Designing a minibinder against an XRE family regulator from Catenulispora

A tryptophan stood out at this site, set in a loop rich in leucine and proline. It belonged to our target, an XRE family transcriptional regulator from Catenulispora. The structures and binding effects we will follow were predicted by a model and should not be taken as experimental findings.

The target sequence: MLEIDDAAKRAFEQVIGKLRSVRRSARISQAALSHHIGVLGKTISEWENLRLDPTLVNLTRWSDALGWCLVVIGPDGKVLLPEPLWLLPGETRDSFGLRRLAGPLKSRRQDLPSSQKGLGRLVGVSGSSISYWELVRIPPRSIAQFVWAQKLGCSIALWPNELSGTGPYSRYGPVPRIESGG

The starting binder: HLTLDELYRLIQRRYRRFERIVRRGEPADPREARRIARLAQRYARRALDGLFEMPPGERRRALRRIRELGRQYYFLQSWLVRWEKRERRRLGLP

In silico complex, binder last:
Amino acid sequence: MLEIDDAAKRAFEQVIGKLRSVRRSARISQAALSHHIGVLGKTISEWENLRLDPTLVNLTRWSDALGWCLVVIGPDGKVLLPEPLWLLPGETRDSFGLRRLAGPLKSRRQDLPSSQKGLGRLVGVSGSSISYWELVRIPPRSIAQFVWAQKLGCSIALWPNELSGTGPYSRYGPVPRIESGG
Amino acid sequence: HLTLDELYRLIQRRYRRFERIVRRGEPADPREARRIARLAQRYARRALDGLFEMPPGERRRALRRIRELGRQYYFLQSWLVRWEKRERRRLGLP
């Protein structure tokens, strides 16, 4: 059973609240954002009001659409960056968004006396689940991503895309952002 | 240790030479592609680690350079994928 503590839940809700604040400040409607991401028109409302948790993939798409990315923050308060830093040929943007989170946490675990089985016990999942998450084969639930970070002394936060350096323009062009009347 | 500026110039010099070889259709060395890619990541990591200690003008330049290195990195990795496919075919491997 997933071991959700108050810190992980609070960090998750802070990310949701930040995304809502960014959307409102840009004067972007929930419907326009839903259309842009490719989800049902009421879905952003349900996410923002905490009536439904987004999938981790959708959380990354939501962040990207607003000009932010999810990153791992280490115990010293510094952003932990994936390796390689940039999108790879053949990698989808969804997979890259997942790797941006999984890569640093894998590296962090490897630097600690922590096995996948041991970390699984702390998180409340199997060691196999940890293995699949680290390999970016199966994404965790969005809340589980926060628990995973927390159990390694890290956190998940939003970082501006322009400051991260992790989003070079791909052959598909820049990450599309929703423009309000501006 | 090279400064960030010296490292960036080194990467650009090696990348431009590598790109010219590829554009001319000449045999290019995959080890050089991998080395340039590693240097690009080293630059980006160092620059991002110190990003908020930089003056704003220096910060903007570093971010511009990181974006350019990202484009170059993608070119190198794409070329390596194609090179590996050609080499497998030449050696009769799947």

That tryptophan was the target's Trp86. Around it lay the binder's Ala40, Gln41 and Ala44 from helix 2, and Ile66, Leu69 and Tyr73 from helix 3. Each step edited the best design so far.

1. Predicted affinity for the Y74N variant went down sharply. Tyr74, on the binder's helix 3, had rested against target Leu88 and Pro89, whereas asparagine found no steady partner. A short polar side chain probably could not cover this nonpolar stretch.

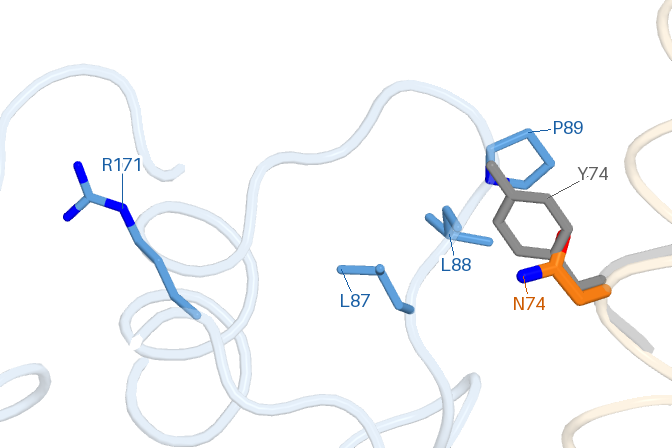
Y74N beside target Leu87, Leu88, Pro89 and Arg171, with the old side chain gray, the new one orange and target residues blue. In every panel, a dashed line is a polar contact in that particular model; the discussion ignores those that don't recur across predictions.

2. Upon Y74Q+Q77M, the complex was predicted to form less readily. Gln74 traded the tyrosine's contacts for packing and a backbone hydrogen bond with target Leu87. Met77, a helical turn along, touched target Pro89 as glutamine had. This step alone could not divide the blame.

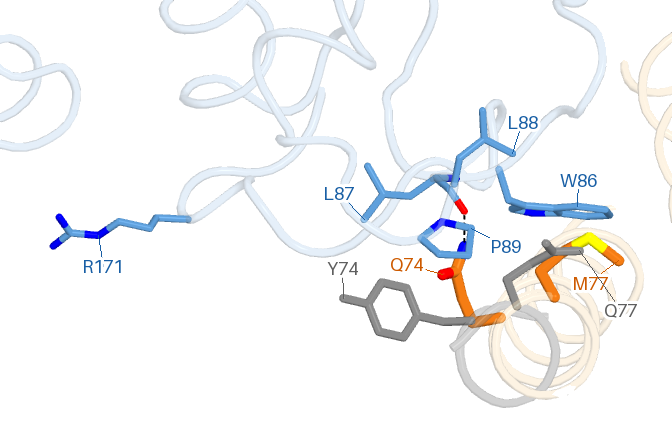
Y74Q+Q77M with target Trp86 through Pro89 and Arg171.

3. Modelled with the target, G70V seemed a weaker binder. Glycine on helix 3 had only grazed target Trp86; valine pressed against it and Gly165. Meanwhile, helix 2 lost contacts with target Pro84, Leu85 and Trp159, suggesting that the added bulk shifted the binder.

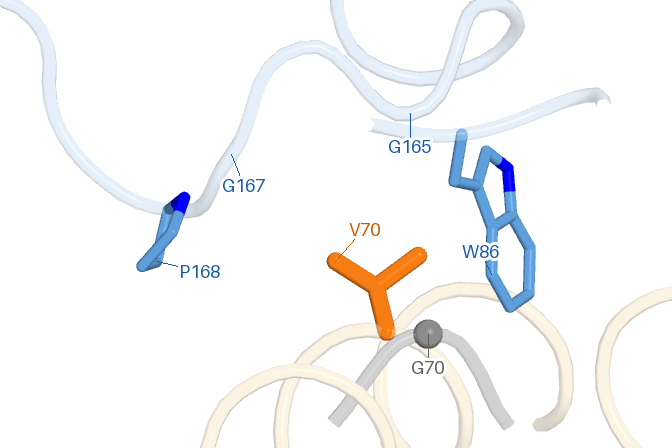
G70V with target Trp86, Gly165, Gly167 and Pro168.

4. Judged against the best design so far, Y74L diminished predicted binding. Leucine kept target Pro89 but lost Leu88, so a greasy side chain apparently could not stand in for the tyrosine.

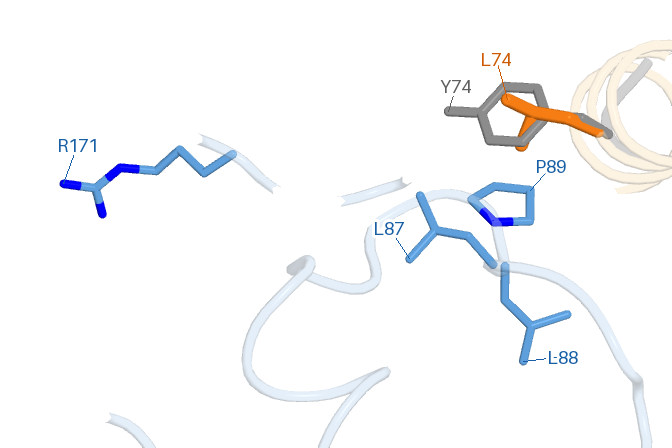
Y74L with target Leu87, Leu88, Pro89 and Arg171.

5. For Y73V+Q77M, the model expected binding roughly to hold. Val73 kept target Trp86 but gave up Pro84, while Met77 reached target Leu88 as well as Pro89. Gains and losses may have cancelled, and neither edit was carried forward.

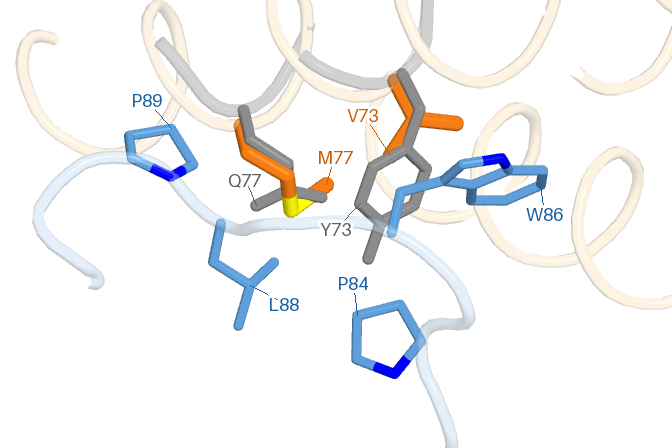
Y73V+Q77M with target Pro84, Trp86, Leu88 and Pro89.

6. Next came Q41W+I66V. Computed binding was greatly diminished. Binder Gln41 had lain against target Pro84 and Trp86 and hydrogen-bonded to the Leu85 backbone; tryptophan merely leaned on Glu83 and Leu85. Val66 lost isoleucine's contact with target Gly165, and binder Arg45 lost its salt bridge to target Glu83. Either edit could have contributed.

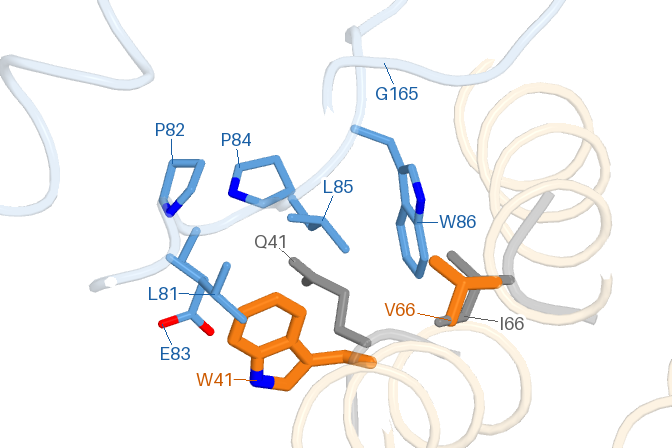
Q41W+I66V with target Leu81 through Trp86 and Gly165.

7. Predicted affinity for L48G+L69K dropped steeply. Leu48, on binder helix 2, had covered target Leu81 and Leu85, and binder Leu69 had met target Trp86. The variant could not be placed reliably, so its contacts were unknown. Removing a nonpolar side chain, loosening a helix with glycine and burying a charge were all plausible costs.

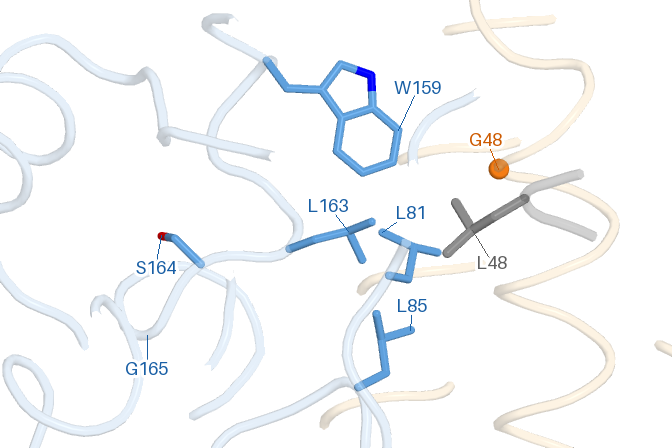
L48G with target Leu81, Leu85, Trp159 and Leu163.

8. With D49Y, the complex was expected to form more readily. Aspartate on helix 2 had made no lasting contact, but tyrosine reached target Leu81, plausibly extending the nonpolar interface. Binder Arg45 also gained that leucine and a hydrogen bond to the target's Pro82 backbone, although binder Ile66 eased away from the tryptophan. D49Y was kept, replacing the start as the best design so far.

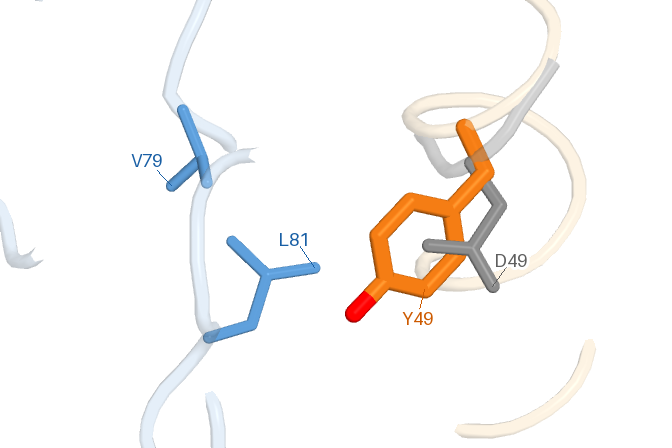
D49Y with target Val79 and Leu81.

9. The G70L variant, modelled in the complex, appeared a far weaker binder. Leucine met target Trp86 and Gly165, but binder Gln41, Tyr49 and Leu69 lost target Pro84, Leu81 and Trp86, respectively. As with valine, filling the space above the glycine seemed to cost contacts elsewhere.

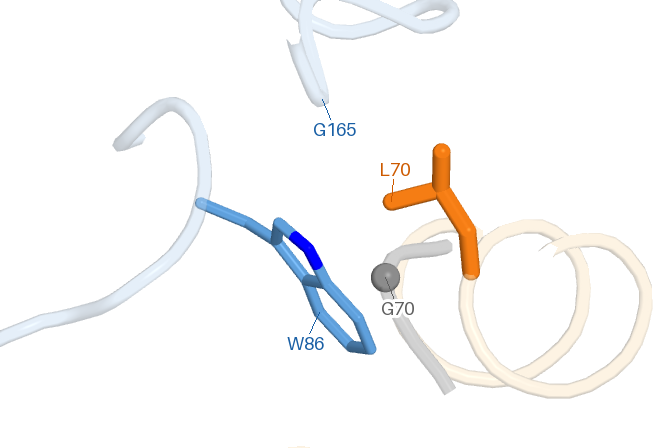
G70L with target Trp86 and Gly165.

10. Compared with the best design so far, A40I gave much poorer predicted binding. Isoleucine touched target Trp86 just as alanine had, but binder Gln41 and Leu69 lost that ring, and binder Tyr49 left target Leu81. The branched side chain probably crowded the tryptophan's pocket.

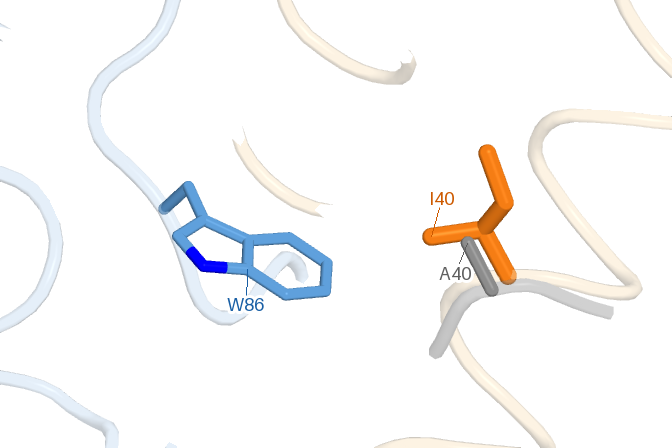
A40I with target Trp86.

11. For Y74Q, the model expected binding to fall. In this background, Tyr74 had contacted target Pro89, Arg171 and Tyr172, with a hydrogen bond to the arginine. Glutamine only brushed target Leu87. Now separated from Q77M, this edit was unfavorable by itself.

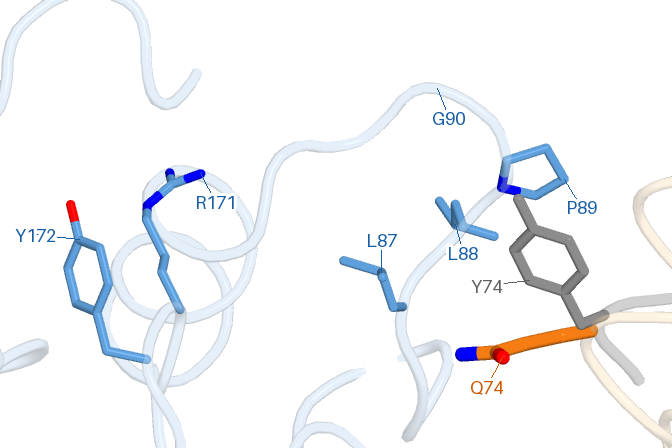
Y74Q with target Leu87, Pro89, Arg171 and Tyr172.

12. Then Q41Y was examined. It greatly reduced modelled binding. Tyrosine lay against target Glu83 and Leu85, giving up glutamine's hydrogen bonds to both and its packing with Pro84 and Trp86. As with tryptophan here, a large ring seemed a poor substitute for an amide that could pair with the loop's polar groups.

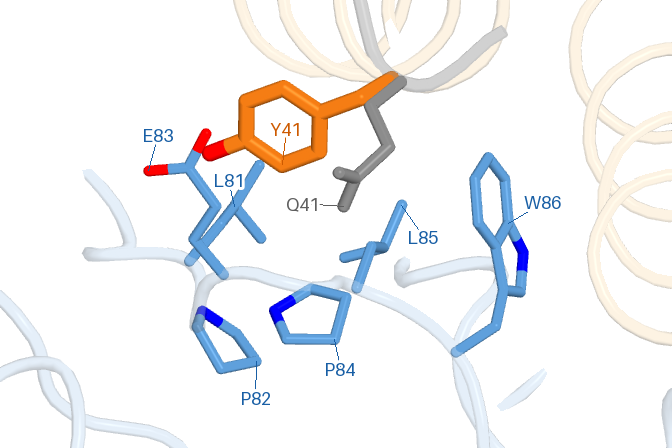
Q41Y with target Leu81 through Trp86.

13. Predicted affinity for I66Y+Y73F went up. Ile66 had only skimmed target Trp86 and Gly165; tyrosine settled against Leu85 and Trp86 and hydrogen-bonded to the backbone of target Leu163 and Gly165. Phe73 kept target Pro84 and Trp86 and added Leu88. A ring tipped with a hydroxyl seemed well suited to bridging these target segments from position 66, but neither edit was tried alone. Both joined D49Y in the best design so far.

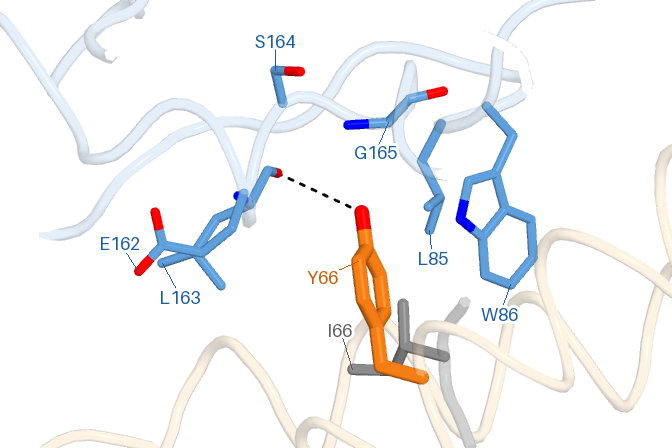
I66Y with target Leu85, Trp86 and Glu162 through Gly165.

14. Upon Y74H+S78T, the complex was predicted to form about as readily. His74 kept target Tyr169 but lost Pro89 and Tyr172, including the hydrogen bond to the latter. On binder helix 3, Thr78 hardly reached target Pro89, like serine before it. The contacts did not explain this tolerance, though histidine did preserve an aromatic ring. Neither edit was kept.

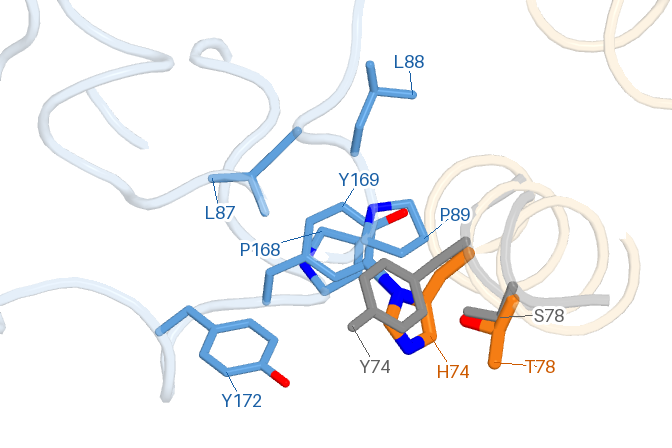
Y74H+S78T with target Pro89, Pro168, Tyr169 and Tyr172.

15. Modelled with the target, Q41N+L69Y seemed a weaker binder. Asn41 reproduced glutamine's contacts, and Tyr69 met target Trp86 as leucine had. However, binder Ala40 and Ala44 lost target Trp86 and Leu85, respectively, despite gains elsewhere. The pocket may have been distorted by either edit.

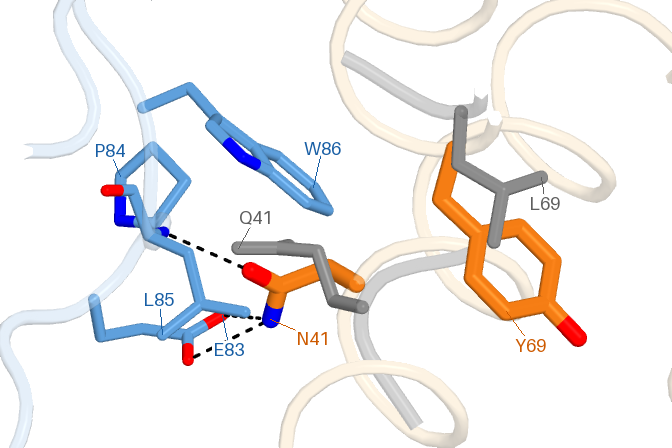
Q41N+L69Y with target Glu83 through Trp86.

The best design overall carried D49Y+I66Y+Y73F. It was predicted to bind far better than the start, and its interface was modelled with confidence.

The final binder: HLTLDELYRLIQRRYRRFERIVRRGEPADPREARRIARLAQRYARRALYGLFEMPPGERRRALRRYRELGRQFYFLQSWLVRWEKRERRRLGLP

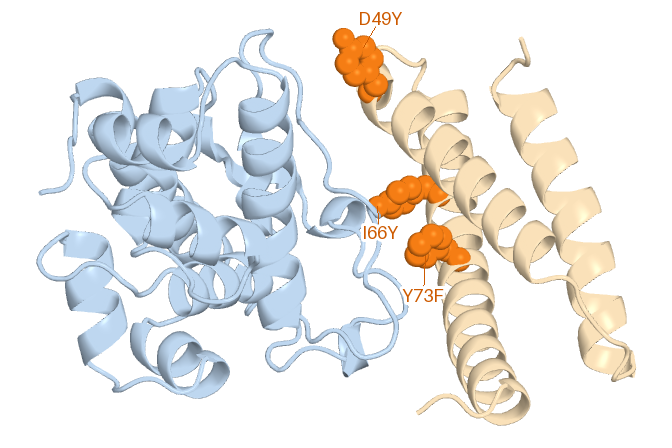
The whole final complex, with the target pale blue, the binder pale orange and side chains that differ from the start as orange spheres.

So what did this target want? The predictions favored a snug pocket around its Trp86, with small binder residues at 40 and 70, alongside Ala44 and nonpolar Leu69. They favored glutamine at 41 to hydrogen-bond with the loop, and Tyr66 with Phe73 to flank the tryptophan while reaching the target's backbone at Leu163 and Gly165.

At the edges, they favored binder Tyr49 and an aromatic ring at 74, where histidine was tolerated in a paired edit. Tyr49 ended up against target Lys78, so its benefit need not have rested on its first contact. Binder Leu48 covered target Leu81, and binder Arg45 paired with target Glu83. The changes to avoid, by these predictions, were bulk at 40 or 70, large rings at 41, amides or leucine at 74, and replacing the leucines at 48 and 69 together with glycine and lysine.